Designing a nanobody against the repressor CzrA

The surface this nanobody covers on CzrA, a bacterial HTH-type transcriptional repressor, spans helices, strands and the loops between them. It is rich in glutamate and aspartate, with lysine, arginine and tyrosine among them.

Target sequence: MEKNTQNHTIETEIDTEVLTRVAQTFKILGDPTRIRILKLLSKEELSVNEIVERLDLKQSNVSQQLKSLKNVQLVKYRREGTTAYYTYDDDHVITTLEEMIDHVSHS

Starting nanobody sequence: QLQLVESGGGLVQAGGSMRLSCAASGSIRYKVMGWHRQAPGKQRELVAAIFNDETNYDDSVKGRFTISRDNTKNTVYLQMNSLKVEDTAVYYCARARGLGRPTADYWGQGTQVTVSS

All structures here are predictions, and every change in binding is computed from them rather than measured. Residues are numbered sequentially along each chain, not by an antibody scheme. Each step makes one or more replacements in the parent, meaning the best design so far.

Step 1. Q: In the binder, Tyr30 of CDR1 lies against target Thr95, Glu98 and Glu99 and hydrogen-bonds to Asp102. Binder Arg101 in CDR3 bonds to the target's Glu45 backbone and pairs with Glu50. What do Y30V and R101K do? A: They are predicted to weaken binding, so the starting design remains the parent. The variant cannot be placed reliably, leaving its contacts unknown. Shorter side chains may lose reach at either site.

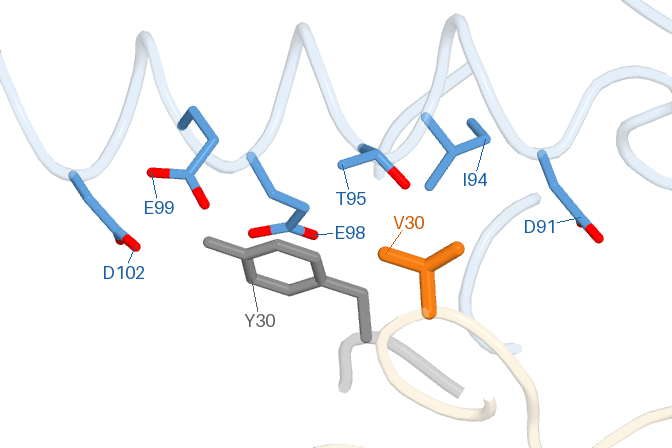
Y30V near target Thr95, Glu98, Glu99 and Asp102, with the old side chain gray, the new one orange and target residues blue. In every panel, a dashed line is a polar contact in that particular model; a bond that most other predictions lack is treated as absent in the text.

Step 2. Q: Binder Phe51 in CDR2 rests on target Ser42 and Lys43. How does F51Y fare? A: It is computed to be favorable, and this design becomes the parent. Tyr51 keeps those contacts and adds hydrogen bonds to target Ser42 and Glu98. The hydroxyl probably helps by reaching polar partners while the ring stays seated.

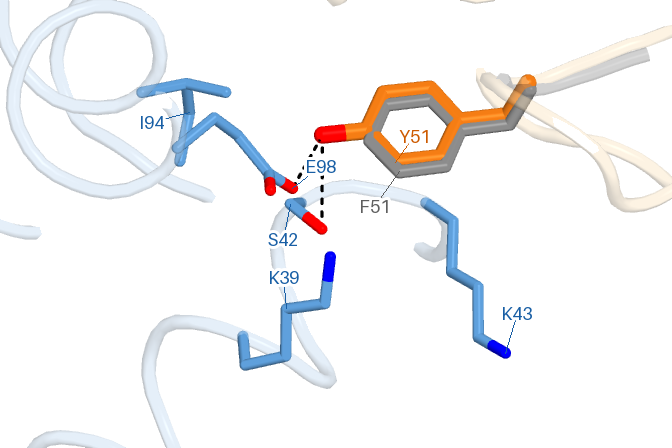
F51Y beside target Ser42, Lys43 and Glu98.

Step 3. Q: Binder Tyr51 touches target Ser42, Lys43 and Glu98, while binder Leu99 in CDR3 leans on that lysine and bonds to it backbone to backbone. What follows from Y51F with L99F? A: The variant is predicted to bind far worse and is dropped. No dependable binding geometry emerges. Undoing step 2 likely explains part of the loss, and the bulkier ring at position 99 may add to it.

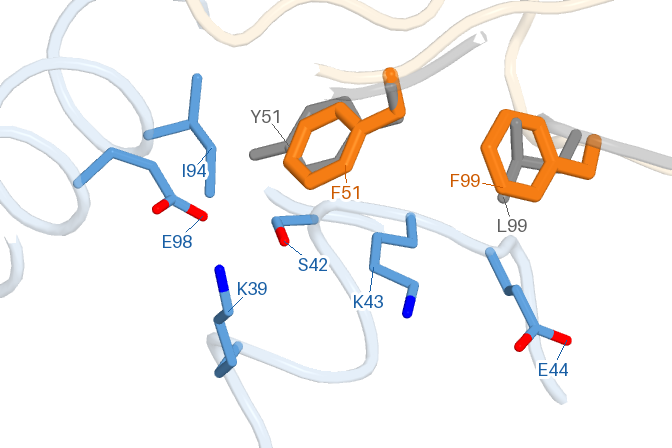
Y51F and L99F with target Ser42, Lys43, Glu44 and Glu98.

Step 4. Q: Binder Leu99 meets target Lys43, and binder Arg101 hydrogen-bonds to the target's Glu45 backbone. What happens with L99K and R101K? A: The pair is predicted to be very damaging, and the parent stays. The variant's position on the target is uncertain, so contacts offer no explanation. Extra positive charge alone seems insufficient, even on an acidic surface.

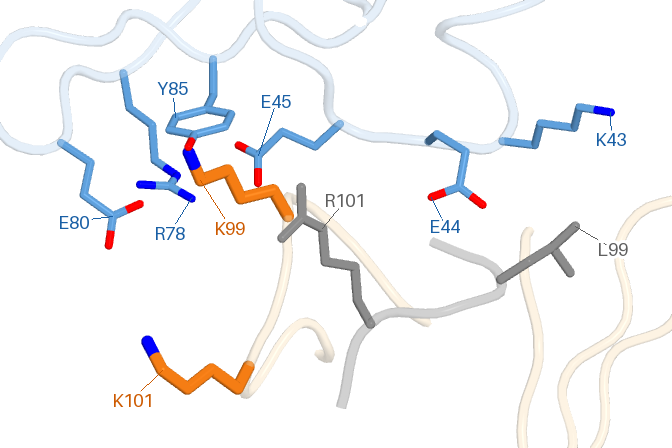
L99K and R101K laid onto the earlier design's pose, near target Lys43, Glu44 and Glu45.

Step 5. Q: Binder Arg29 in CDR1 forms salt bridges with target Glu99 and Asp102, while binder Gly100 in CDR3 only grazes target Glu44. What is the effect of R29K with G100R? A: Together they are predicted to strengthen binding, and both carry forward. Lys29 keeps the bridge to Glu99. Arg100 gains one to Glu44, though it also approaches the target's like-charged Arg54. The new pairing may outweigh the costs, but neither replacement is tested alone.

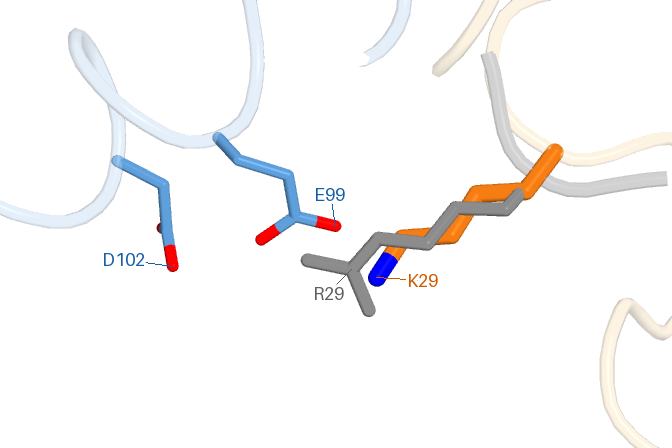
R29K beside target Glu99 and Asp102.

Step 6. Q: Binder Tyr51 engages target Ser42, Lys43 and Glu98. Binder Arg95 in CDR3 hydrogen-bonds to target Tyr88 and forms a salt bridge with Asp91. How do Y51K and R95G fare? A: They are computed to be strongly unfavorable and are discarded. The modelled complex is too uncertain to read. Plausibly, removing both a seated ring and a charge pair leaves the binder poorly anchored.

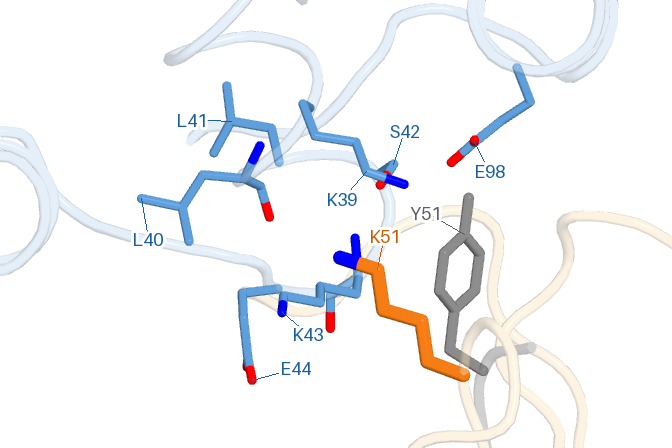
Y51K laid onto the earlier design's pose, near target Lys39, Ser42, Lys43 and Glu98.

Step 7. Q: Binder Lys31 in CDR1 forms a salt bridge with target Asp91, and binder Ala96 in CDR3 has no consistent target contact. What comes of K31F with A96R? A: This design is predicted to bind far better and becomes the parent. Phe31 nestles against target Tyr88, Asp91 and Ile94, while Arg96 just brushes Tyr88. Elsewhere, binder Lys29 gains a bridge to target Asp102, binder Tyr51 switches a hydrogen bond from target Glu98 to Lys39, and binder Arg95 loses its bond to Tyr88. Covering a nonpolar patch may be worth more than an exposed salt bridge, though Arg96 could also contribute by shaping CDR3.

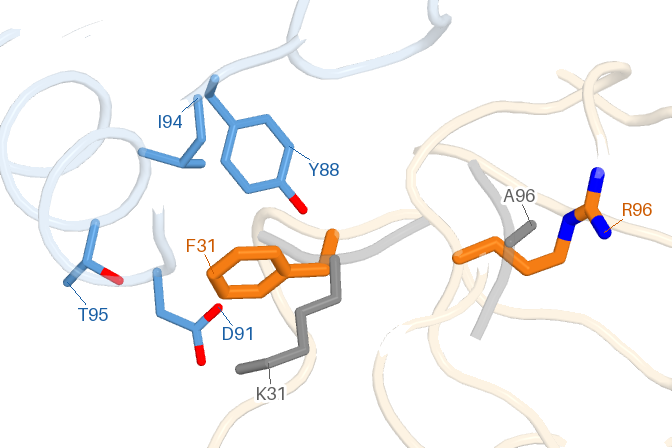
K31F and A96R with target Tyr88, Asp91 and Ile94.

Step 8. Q: Binder Tyr51 now contacts target Lys39, Ser42 and Lys43. Binder Arg97 in CDR3 stretches over target Glu45, Thr87 and Tyr88, close to Lys76, and hydrogen-bonds to Thr87 and the backbone of Tyr88 and Asp89. What do Y51Q and R97Y bring? A: They are predicted to weaken binding greatly, so neither is kept. Gln51 bonds to the Ser42 backbone but misses Lys39. Tyr97 bonds to Lys76 but gives up arginine's hydrogen bonds. Relief from a nearby like charge apparently cannot offset the combined losses.

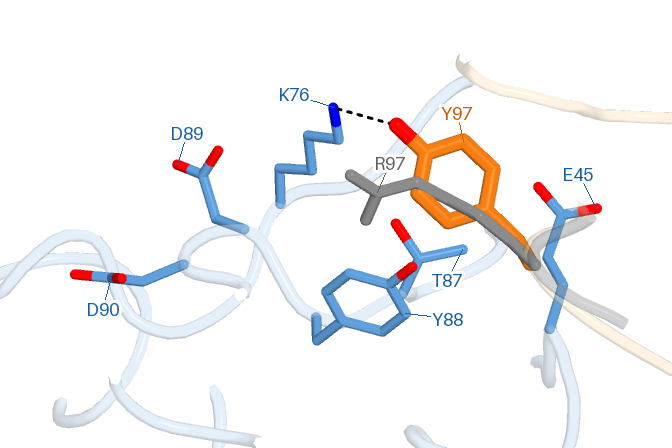
R97Y among target Lys76, Thr87, Tyr88 and Asp89.

Step 9. Q: Binder Phe31 covers target Tyr88, Asp91 and Ile94. Binder Arg101 lies along target Glu44, Glu45 and Tyr85, bonding to those glutamates and pairing with Glu50. What about F31Y and R101L? A: The combination is computed to be unfavorable, and the parent stands. Tyr31 adds hydrogen bonds to target Thr95 and the Asp91 backbone but leaves Tyr88. Leu101 still touches Glu45 and Tyr85 without any polar bonds, and binder Arg100 takes over Glu50. Either the lost aromatic contact or the lost arginine bonds could be responsible.

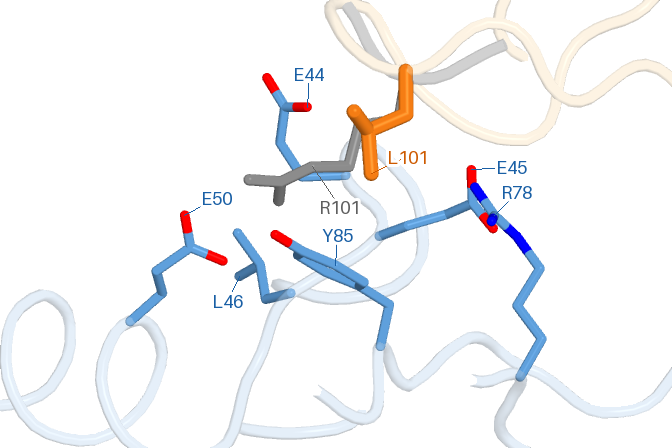
R101L near target Glu44, Glu45, Glu50 and Tyr85.

Step 10. Q: Binder Tyr30 sits against target Glu98, Glu99 and Asp102, hydrogen-bonding to Glu99 and Asp102. Binder Arg97 holds the target from Thr87 to Asp89. How do Y30L and R97H turn out? A: The variant is predicted to bind much worse and is set aside. Leu30 touches target Thr95 and Glu98 without hydrogen bonds. His97 keeps the Thr87 bond but not those to the backbone. Both replacements shed polar contacts, a likely source of the decline.

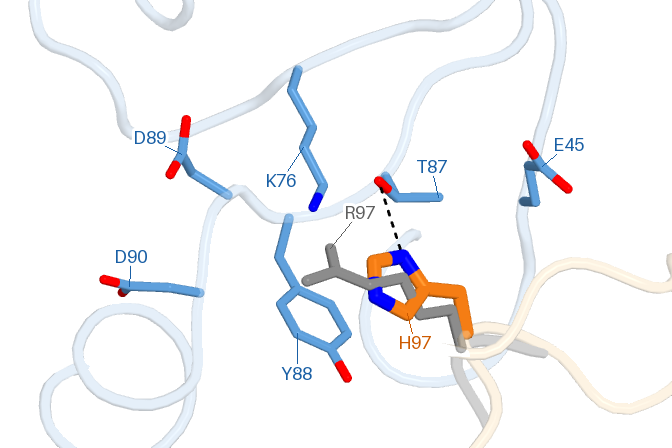
R97H beside target Thr87, Tyr88 and Asp89.

Step 11. Q: Binder Tyr30 faces the target helix bearing Glu98, Glu99 and Asp102, and binder Arg101 meets target Glu44, Glu45, Glu50 and Tyr85. What results from Y30R with R101W? A: These replacements are predicted to be highly damaging, leaving the parent in place. No trustworthy arrangement of the complex is found. Tryptophan cannot form arginine's salt bridge, and a flexible arginine may substitute poorly for the tyrosine ring, but both explanations are conjecture.

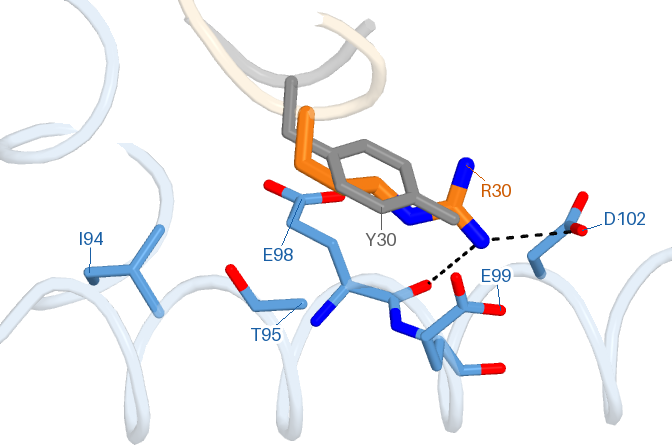
Y30R near target Glu98, Glu99 and Asp102.

Step 12. Q: Binder Arg97 bonds to target Thr87, Tyr88 and Asp89, while the backbone of binder Arg100 bonds to target Glu44. What do R97Y and R100P do? A: They are computed to be very unfavorable and are not retained. The binder's placement is unresolved. Tyr97 also features in the decline at step 8, and proline, which restricts the backbone and lacks an amide hydrogen, may further disturb the loop.

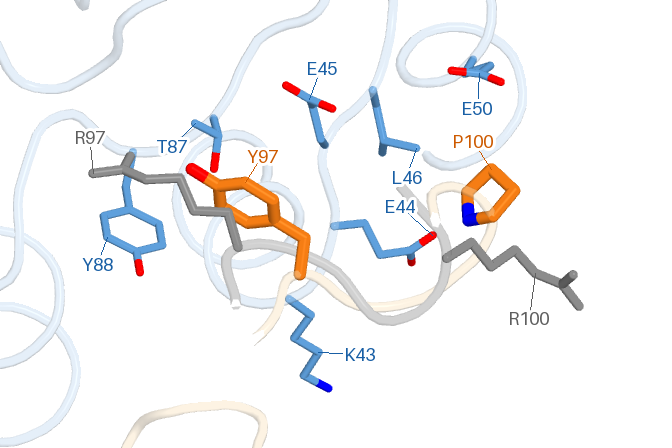
R97Y and R100P with target Glu44, Glu45, Thr87 and Tyr88.

Step 13. Q: Binder Arg97 lies across target Glu45, Thr87 and Tyr88, with hydrogen bonds from Thr87 to Asp89. What does R97K alone change? A: It is predicted to weaken binding, so arginine stays. Lys97 still touches Glu45 and Thr87 and remains near target Lys76, but the hydrogen bonds disappear. Since the charge is unchanged, the position probably depends on arginine's flat guanidinium group, which donates hydrogen bonds in several directions.

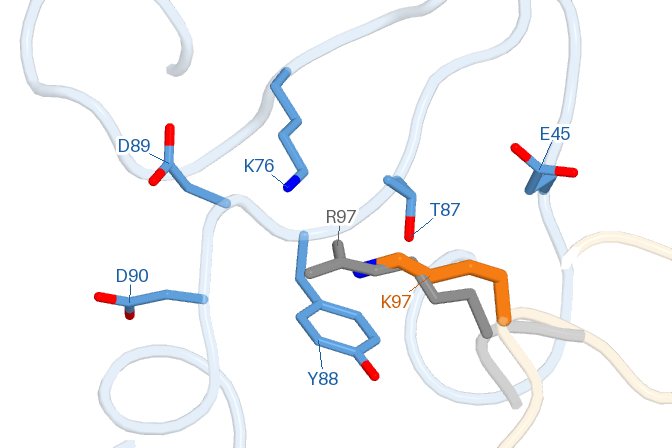
R97K among target Glu45, Lys76, Thr87 and Tyr88.

Step 14. Q: Binder Arg95 forms a salt bridge with target Asp91. How does R95I fare? A: This replacement is predicted to be severely damaging and is rejected. Ile95 makes only glancing contact with target Tyr88. Binder Phe31 also loses Tyr88, and binder Arg101 comes away from target Glu44. The arginine thus appears to supply a charge partner while helping to position other parts of the interface.

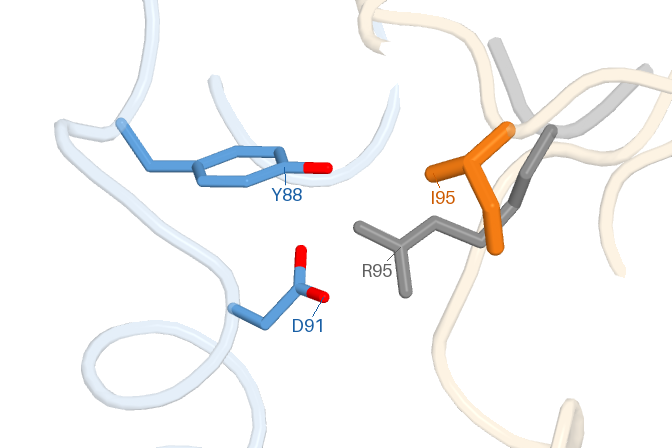
R95I beside target Tyr88 and Asp91.

Step 15. Q: Binder Arg97 bonds along target Thr87 to Asp89, and binder Leu99 shares a backbone hydrogen bond with target Lys43. What follows from R97V and L99N? A: The design is predicted to bind far worse, and the parent is kept. Val97 scarcely reaches the target, while Asn99 bonds to target Glu44 instead of Lys43. Losing Arg97's network probably matters, as in step 13, although the share due to Asn99 is unknown.

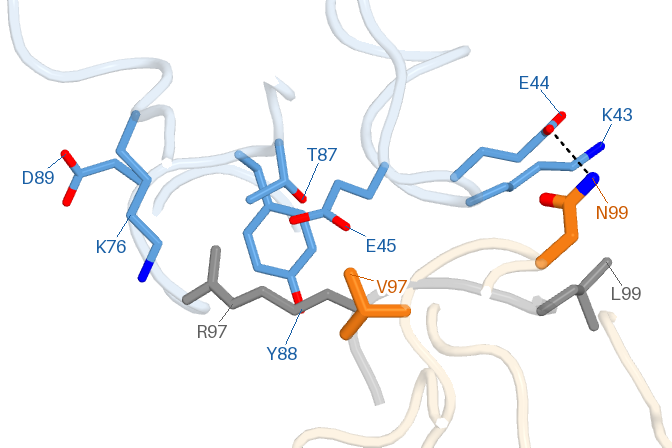
R97V and L99N near target Lys43, Glu44, Thr87 and Tyr88.

Step 16. Q: Binder Tyr51 hydrogen-bonds to target Lys39 and Ser42, and binder Arg100 bonds through its backbone to target Glu44. What happens when Y51F and R100G restore the starting residues? A: The reversal is computed to be unfavorable and is not adopted. Phe51 touches only target Lys43, Gly100 hardly meets Glu44, and binder Arg101 loses Glu44 too. This fits the value of the hydroxyl inferred at step 2, without isolating position 100.

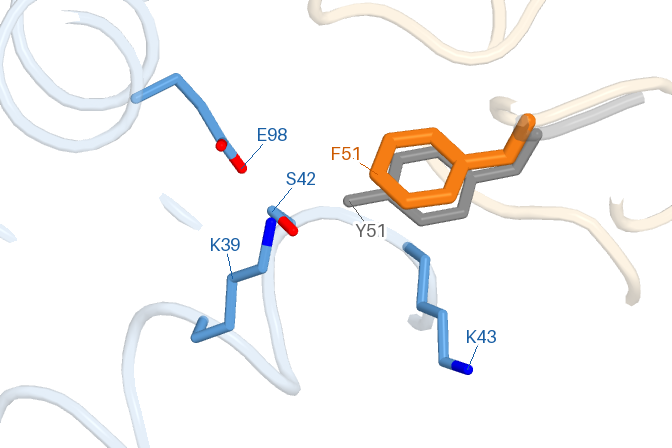
Y51F with target Lys39, Ser42, Lys43 and Glu98.

Step 17. Q: Binder Arg96 only skims target Tyr88. What is the effect of R96W? A: It is predicted to weaken binding sharply, so Arg96 remains. Trp96 makes equally faint contact, so the position's own contacts do not explain the result. However, binder Arg97 loses its bond to target Thr87, and binder Arg101 loses target Glu44. This suggests that position 96 influences the shape of CDR3.

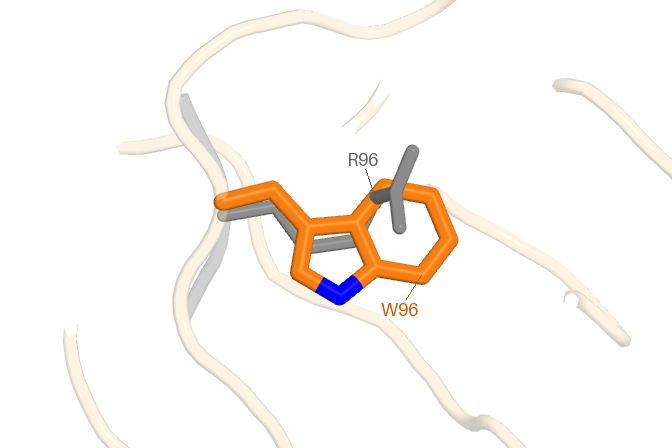
R96W, with no target residue close enough to be drawn.

The best design is the one from step 7, which carries R29K, K31F, F51Y, A96R and G100R. It is predicted to bind far better than the starting nanobody, and its interface is modelled with confidence.

Final nanobody sequence: QLQLVESGGGLVQAGGSMRLSCAASGSIKYFVMGWHRQAPGKQRELVAAIYNDETNYDDSVKGRFTISRDNTKNTVYLQMNSLKVEDTAVYYCARRRGLRRPTADYWGQGTQVTVSS

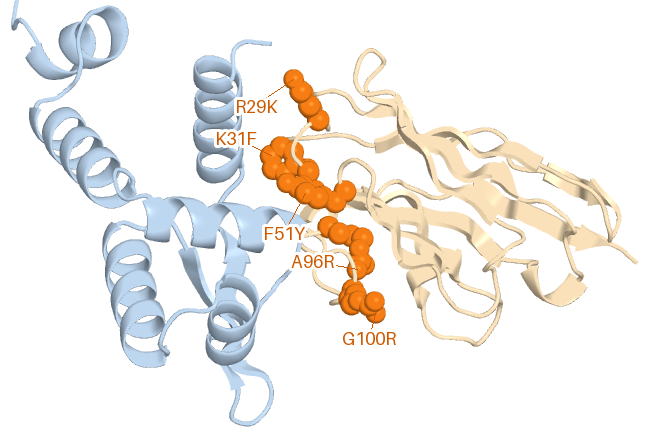
The final complex, with the target pale blue, the binder pale orange and side chains that differ from the start as orange spheres.

Against this face of CzrA, the predictions favor an arginine-rich CDR3 with precisely placed side chains. Binder Arg95 pairs with target Asp91, and binder Arg97 hydrogen-bonds along target Thr87 to Asp89, where even lysine falls short. Binder Arg96 seems to act indirectly. Single replacements support each of these choices. Binder Arg100 and Arg101 together engage target Glu44, Glu45 and Glu50, though their evidence comes only from paired changes.

In the other loops, the predictions favor aromatic side chains. The clearest case is binder Tyr51, whose ring and hydroxyl suit target Lys39, Ser42 and Lys43. Paired changes also point to phenylalanine at binder position 31, over target Tyr88 and Ile94, and to tyrosine at position 30, against the acidic helix where binder Lys29 pairs with target Asp102. The changes to avoid, by these predictions, are those that remove hydrogen-bonding groups at positions 51 and 97, trade CDR3 arginines for nonpolar or aromatic residues, or add positive charge without regard to fit.